The starting design is a 69-residue helical minibinder with no reliably predicted way of sitting on its target, the bacterial mRNA interferase toxin YafQ. All structures and outcomes here are computed from models of the binding interface, not measured.

Target sequence: MLALVWSRRFKKDYARCLSQGKDMRTLDTLLSLLMNAKPLPPQYTDHPLKGEWAHYRDAHIEFDWILIYRIDRESKSLLLAALGSHSEIL

Starting binder sequence: MSFKEKFKKILEEKKSPEEKMKLIKRIAKEASKEELEEVKSYLAKNFNPDMPHLHVALISLDVALDRFQ

Co-folded model of the target and the binder:
């Protein structure tokens, strides 16, 4: 099981999403899958990012609500980098 | 009841993550830095996949600790 780590940006994003009334249960479901190294169902459209976000991945919790994350295999950690809409992040 | 005991009780209740977060934020407002760090360390060491919403609790504690920065 991966250790959960998050950035200061993610903490701010998380608080914003909560205040917007996002369903945090759907986020918790995605995090559980990732922390247990389980394959993500296709609806998450999980895919790698390029450019400034190289080495990070984008998983869609909902159509325009995304998690930016990275797995560090050396530290066995799941790093949560950003959370929000495409326009808020990308 | 201590902060740690109140926290554990909230995690065990059948409530939505949003309700648990509101309760956690309420009790954490009066907790000391040491109490918050103790519970965060406890959860990190005792993570249990059968405890839904543990991820939400860890993030909530880290947010509460921001008031000491």
């Amino acid at each position: 099981m991966l250790a959960l780590v998050w950035s200061r940006r993610f903490k701010k994003d998380y608080a914003r999403c909560l205040s917007q009334g996002k369903d945090m249960r759907t986020l918790d479901t995605l995090l559980s899958l990732l922390m247990n190294a389980k394959p993500l169902p296709p609806q998450y459209t999980d895919h790698p990012l390029k450019g400034e976000w190289a080495h990070y991945r984008d998983a869609h919790i909902e159509f325009d609500w995304i998690l930016i994350y990275r797995i560090d295999r050396e530290s066995k950690s799941l790093l949560l980098a950003a959370l929000g809409s495409h326009s808020e992040i990308l | 009841m201590s902060f740690k005991e109140k926290f554990k009780k909230i995690l065990e209740e059948k409530k939505s993550p949003e309700e648990k977060m509101k309760l956690i934020k309420r009790i954490a407002k009066e907790a000391s830095k040491e109490e918050l760090e103790e519970v965060k360390s406890y959860l990190a060491k005792n993570f249990n996949p059968d405890m839904p919403h543990l991820h939400v609790a860890l993030i909530s504690l880290d947010v509460a600790l921001d008031r000491f920065q």

Each step makes three replacements together in the running best binder, so no outcome can be assigned to one alone.

## Step 1

With F47L, P52F and L58R, the binder is predicted to grip the target worse. Two loop residues change, and helix 4 trades a hydrophobic side chain for a charged one. Neither version docks convincingly, so contacts cannot explain the decline, and the starting design stays.

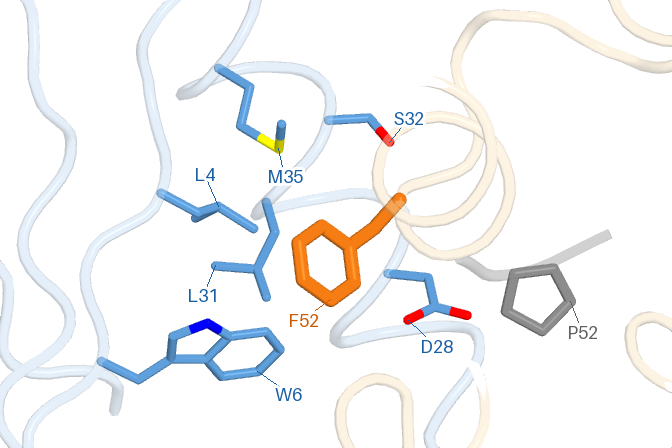
P52F near target Trp6, Leu31 and Met35, with the old binder laid onto the new pose, the old side chain gray, the new orange and target residues blue. These views use one predicted model apiece and draw its polar contacts as dashes; the text follows the consensus of the predictions, so the two can differ.

## Step 2

Next come M21I, H53N and D62L, and predicted affinity worsens. Helix 4 gives up a negative charge, alongside changes in helix 2 and a loop. There is still no dependable interface to interpret, and the replacements are dropped.

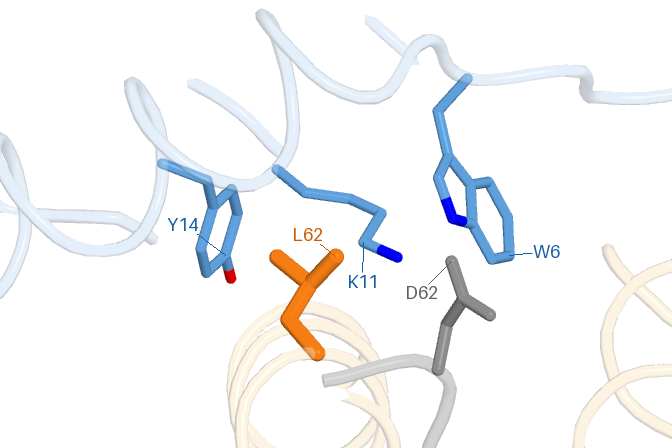
D62L with target Trp6, Lys11 and Tyr14.

## Step 3

Modelling E18D, H55P and S60T gives improved binding, and a defined interface appears. On helix 4, Pro55 rests against target Leu31 and Met35, plausible partners for its nonpolar ring, while Thr60 hydrogen-bonds to target Tyr14. On helix 2, Asp18 lies against target Arg25, though close to the like charge of target Asp23. This becomes the running best.

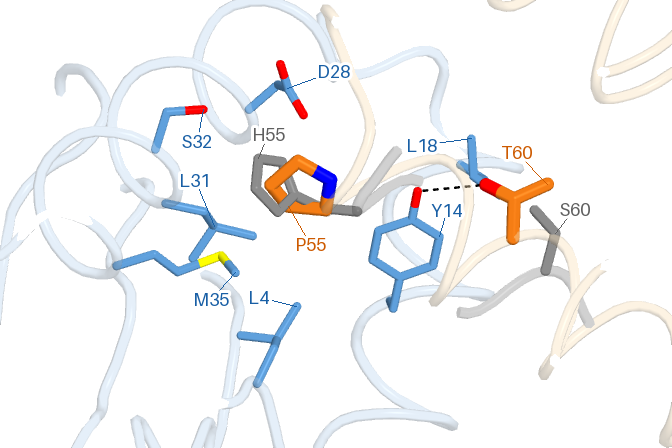
H55P and S60T with target Tyr14, Leu31 and Met35.

## Step 4

With M21E, I59L and Q69L, the predicted grip is far worse and the placement becomes uncertain. Binder Ile59 normally nestles against target Trp6, Phe10 and Tyr14, whereas binder Met21 and Gln69 make little or no contact. Those aromatic rings may be sensitive to side-chain branching, though the new charge could also matter.

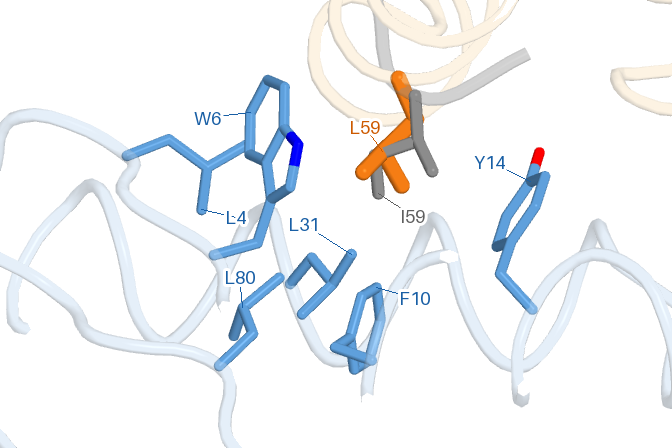
I59L with target Trp6, Phe10 and Tyr14.

## Step 5

L54R, L58W and I59Y follow, and predicted affinity falls sharply. In the running best, Leu54 grazes target Asp28, while Leu58 and Ile59 both meet target Trp6. Larger side chains may crowd this face of helix 4, but the variant has no reliable placement to confirm that.

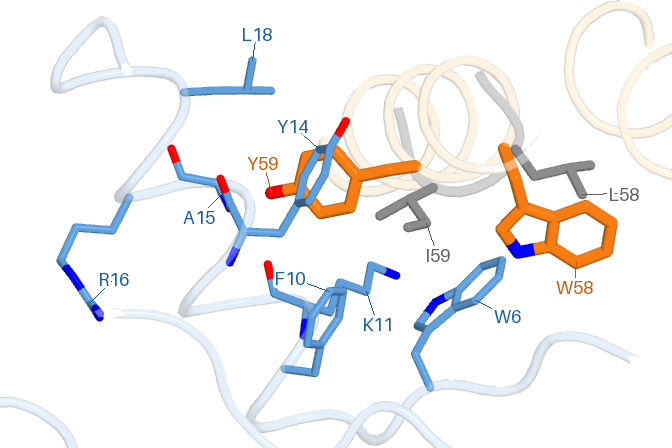
I59Y and L58W, laid onto the earlier design's pose, with target Trp6, Phe10 and Tyr14.

## Step 6

Modelling P49D, P55A and L58E gives severely impaired binding and no clear docking. The replaced residues all have nonpolar partners: target Met1 for Pro49, Leu31 and Met35 for Pro55, and Trp6 for Leu58. Two acids and a small alanine probably cover these surfaces poorly.

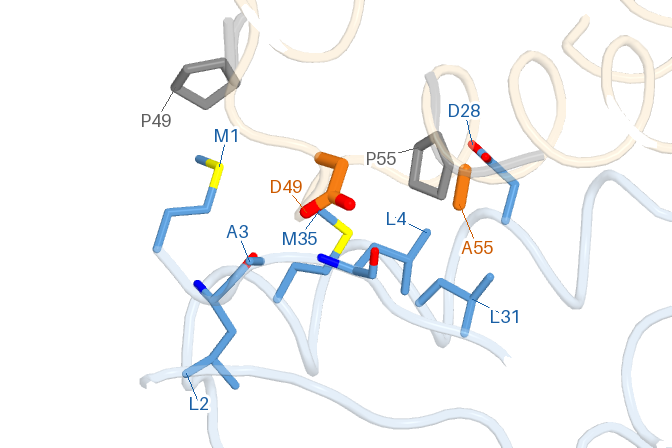
P55A and P49D, laid onto the earlier design's pose, with target Met1, Leu31 and Met35.

## Step 7

With D18S, M21Y and L58M, the binder is expected to grip worse. Tyr21 reaches target Met24, but Ser18 lets go of target Arg25 and Met58 only brushes target Trp6. Binder His53 also loses a hydrogen bond to target Asp28 as binder Leu54 gains one through the backbone. The gains apparently fall short of the losses.

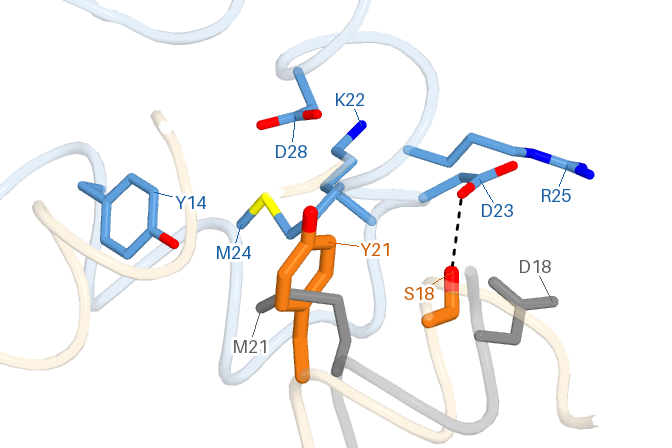
D18S and M21Y with target Asp23, Met24 and Arg25.

## Step 8

The replacements are D18N, D66S and Q69N, and predicted affinity worsens. Asn18 removes a like charge near target Asp23, but Ser66 gives up a salt bridge to target Lys11, perhaps the greater cost. Binder Gln69 has no lasting contact to lose. The variant's position is unresolved.

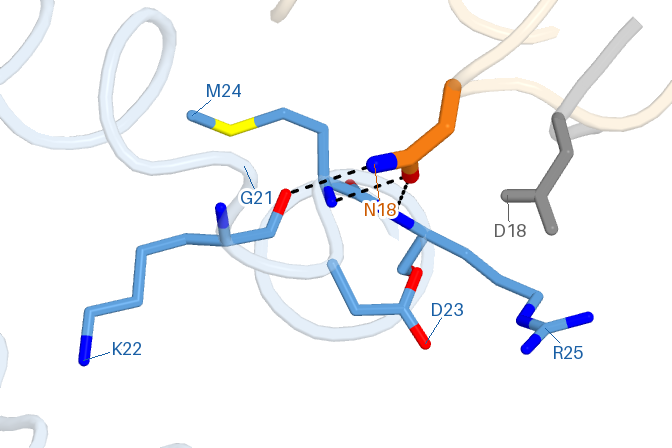
D18N with target Asp23 and Arg25.

## Step 9

Modelling H53E, V56N and I59F gives much weaker binding, without a settled placement. Binder His53 and Val56 both hydrogen-bond to target Asp28 in the running best. Glutamate may repel that acid, while phenylalanine may fit poorly into the space binder Ile59 fills.

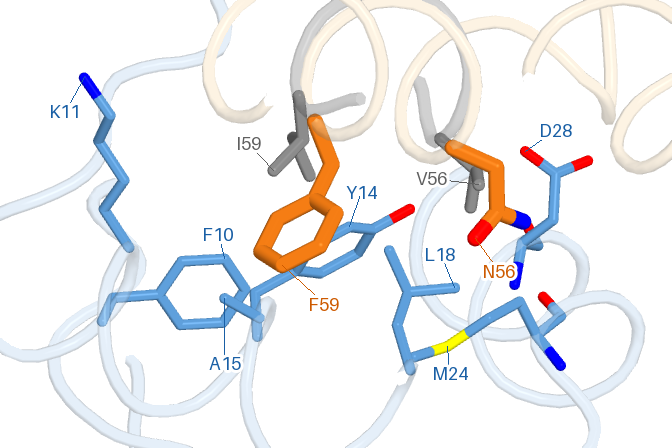
I59F and V56N, laid onto the earlier design's pose, with target Phe10, Tyr14 and Asp28.

## Step 10

With P55V, I59V and D62L, the predicted grip is far worse and docking is again uncertain. Binder Asp62 supplies a hydrogen bond to target Trp6 and a salt bridge to target Lys11, neither of which a leucine side chain can make. The valines also reshape two nonpolar contact points on helix 4.

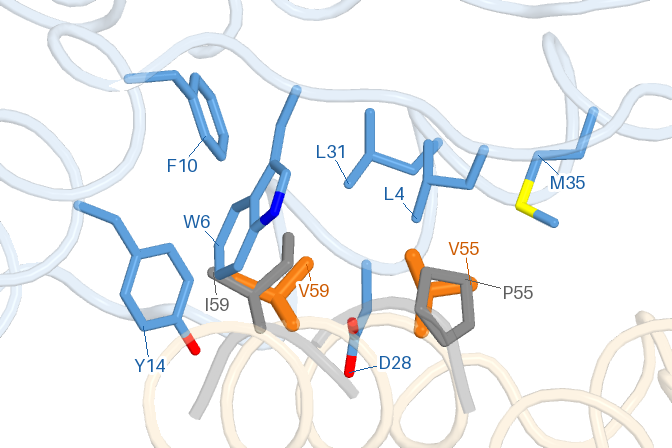
I59V and P55V with target Trp6, Phe10, Leu31 and Met35.

## Step 11

H53R, V56I and V63I come next, and predicted affinity declines. Arg53 forms a salt bridge with target Asp28, and Ile63 keeps contact with target Lys11 and Tyr14. However, binder positions 53 and 56 lose their backbone hydrogen bonds to Asp28, and Thr60 loses its bond to target Tyr14. Charge pairing seems not to compensate.

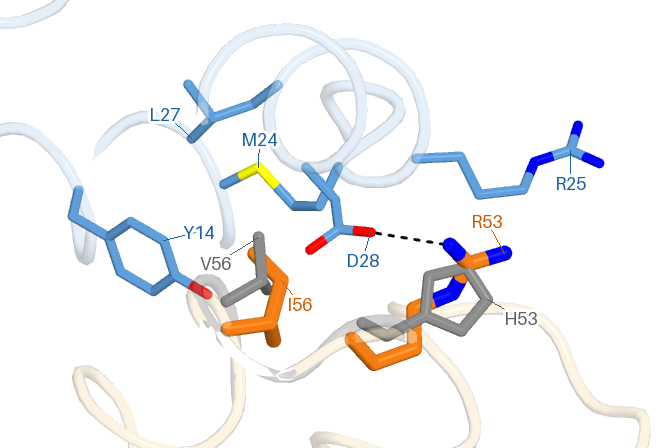
V56I and H53R with target Tyr14 and Asp28.

## Step 12

Modelling H53F, P55I and Q69E gives improved binding over the step 3 design. Ile55 lies against target Leu31, Ser32 and Met35 and adds a backbone hydrogen bond to Asp28, plausibly through the amide hydrogen that proline lacks. Phe53 meets target Arg25 and keeps the backbone bond to Asp28, while Glu69 stays free. Binder Pro49 also gains contacts with target Ser32 and Met35. All three replacements carry forward.

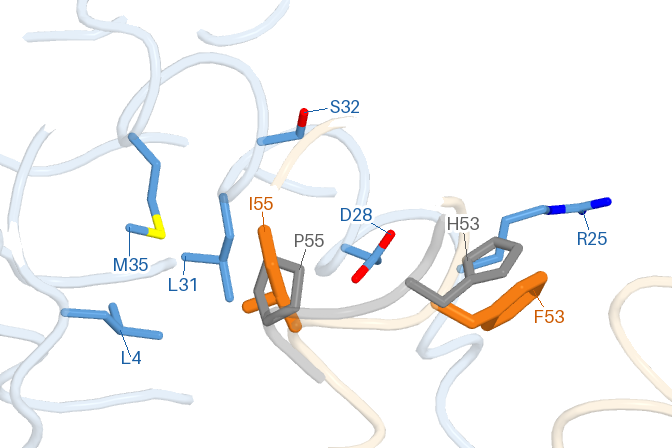
P55I and H53F with target Arg25, Asp28, Leu31 and Met35.

## Step 13

With F47R, F53R and V63I, the binder is predicted to grip worse, and it shifts on the target. Arg47 keeps target Met1 but loses Met35, and Arg53 finds no steady partner. Ile63 sits more firmly against target Lys11, which apparently does not offset losing the loop's aromatic contacts.

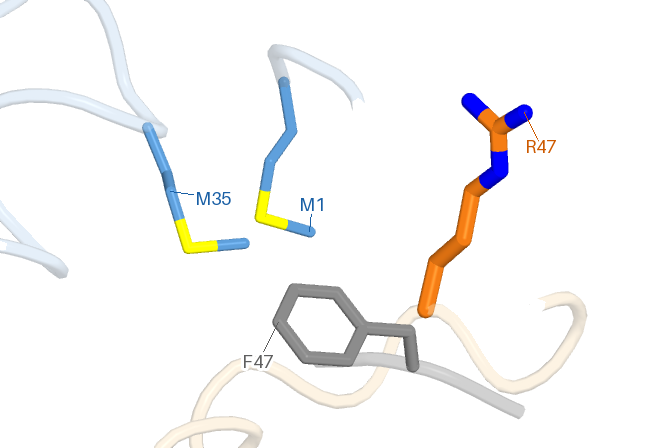
F47R with target Met1 and Met35.

## Step 14

The loop takes F47G, D50P and P52A, and predicted affinity drops steeply. Gly47 has no side chain to cover target Met1 and Met35, and Pro50 loses the hydrogen bond to target Asn36. Ala52 still skims target Asp28. Binder Pro49 and Phe53 lose backbone bonds too, suggesting a wider disturbance of the loop.

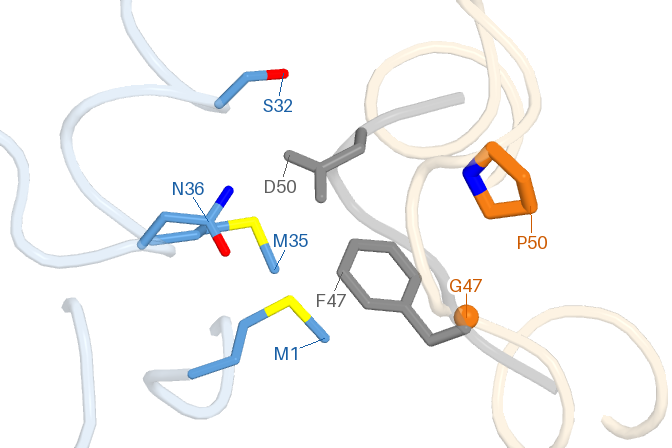
F47G and D50P with target Met1, Met35 and Asn36.

## Step 15

Modelling I55Q, V56R and D62F gives severely impaired binding and no trustworthy placement. Polar side chains replace those touching target Leu27, Leu31 and Met35, while a nonpolar ring replaces the acid paired with target Lys11. Both stretches of helix 4 probably end up chemically mismatched.

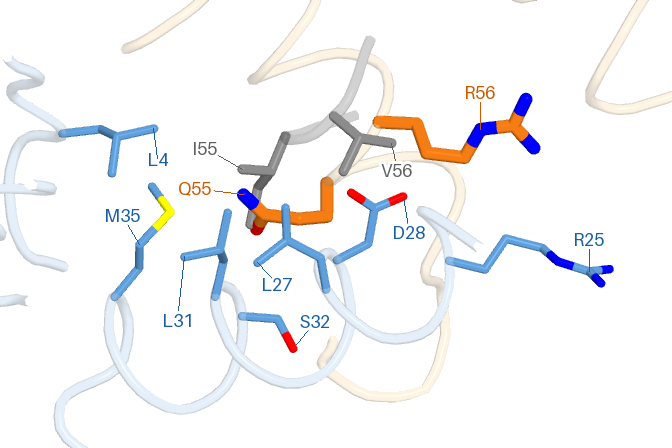
I55Q and V56R with target Leu27, Asp28, Leu31 and Met35.

## Step 16

With S16G, K22R and F53M, the predicted grip is far better. Flexible Met53 lies along both target Arg25 and Asp28, keeping the backbone bond. Gly16 and Arg22 make no steady target contact, but may help position binder Asp18, which now forms a salt bridge with Arg25. Despite a few lost contacts, including binder Phe47 with target Met1, this becomes the running best.

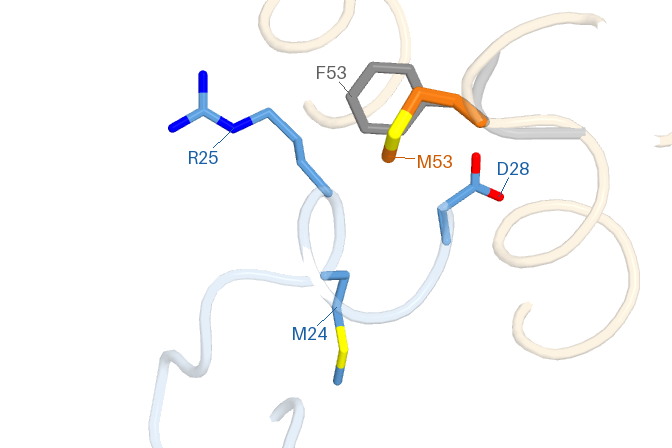
F53M with target Met24, Arg25 and Asp28.

## Step 17

D18Q, I55N and D62Q follow, and predicted affinity worsens greatly. The neutral glutamines lose the salt bridges to target Arg25 and Lys11, along with the hydrogen bond to target Trp6. Asn55 keeps its backbone bond to target Asp28 but leaves Leu31. Lost charge pairing and poorer nonpolar cover may both contribute.

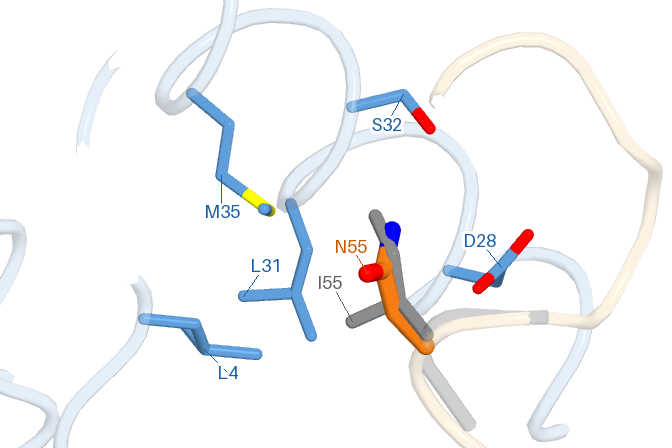
I55N with target Leu4, Asp28, Leu31 and Met35.

## Step 18

Modelling M21F, M53G and T60D gives much weaker binding. Phe21 loses target Met24, and Gly53 retains only the backbone bond to target Asp28. Asp60 still hydrogen-bonds to target Tyr14, so the missing methionine contacts seem the likelier cause.

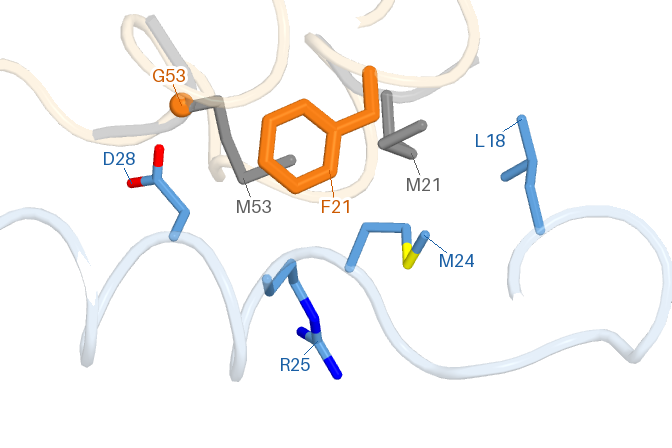
M53G and M21F with target Met24, Arg25 and Asp28.

## Step 19

With M53E, V56I and T60S, the binder is expected to grip far worse. Glu53 hardly reaches target Asp28, consistent with repulsion, and binder Ile55 and Ile56 lose their backbone bonds to it. Ser60 retains a hydroxyl but no longer bonds to target Tyr14.

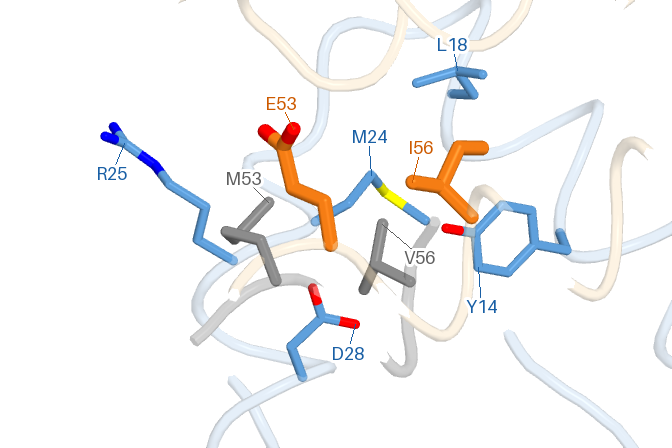
V56I and M53E with target Tyr14, Arg25 and Asp28.

## The final design and what YafQ wants

The best design overall comes from step 16 and is predicted to bind far better than the start. It carries S16G, E18D, K22R, H53M, H55I, S60T and Q69E.

Final binder sequence: MSFKEKFKKILEEKKGPDEKMRLIKRIAKEASKEELEEVKSYLAKNFNPDMPMLIVALITLDVALDRFE

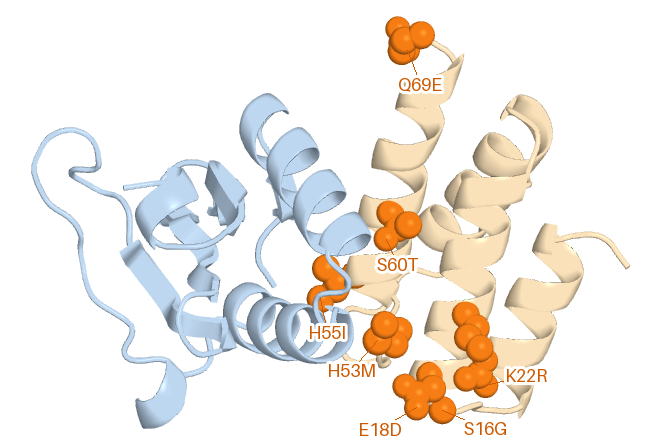
The final complex, with the target pale blue, the binder pale orange and side chains that differ from the start as orange spheres.

The predictions favor a closely fitted nonpolar face on helix 4, with Ile55 against target Leu31 and Met35, Val56 against target Met24, Leu58 against target Trp6, and Ile59 against target Trp6, Phe10 and Tyr14. Binder Met21, Phe47, Pro49 and Met53 extend that surface. Within it, target Asp28 takes backbone hydrogen bonds from binder positions 53, 55 and 56.

Around this core, the models favor acids facing the target's positive charges: binder Asp18 for Arg25, and binder Asp62 and Asp66 for Lys11. Binder Thr60 and Asp50 add hydrogen bonds to target Tyr14 and Asn36, respectively.

They argue against removing those acids, placing a charge or glycine at binder position 53, making 55 or 56 polar, or stripping the ring from 47. Even conservative replacements of Val56 and Ile59 appear only in designs predicted to bind worse, although each preference is inferred from changes made together.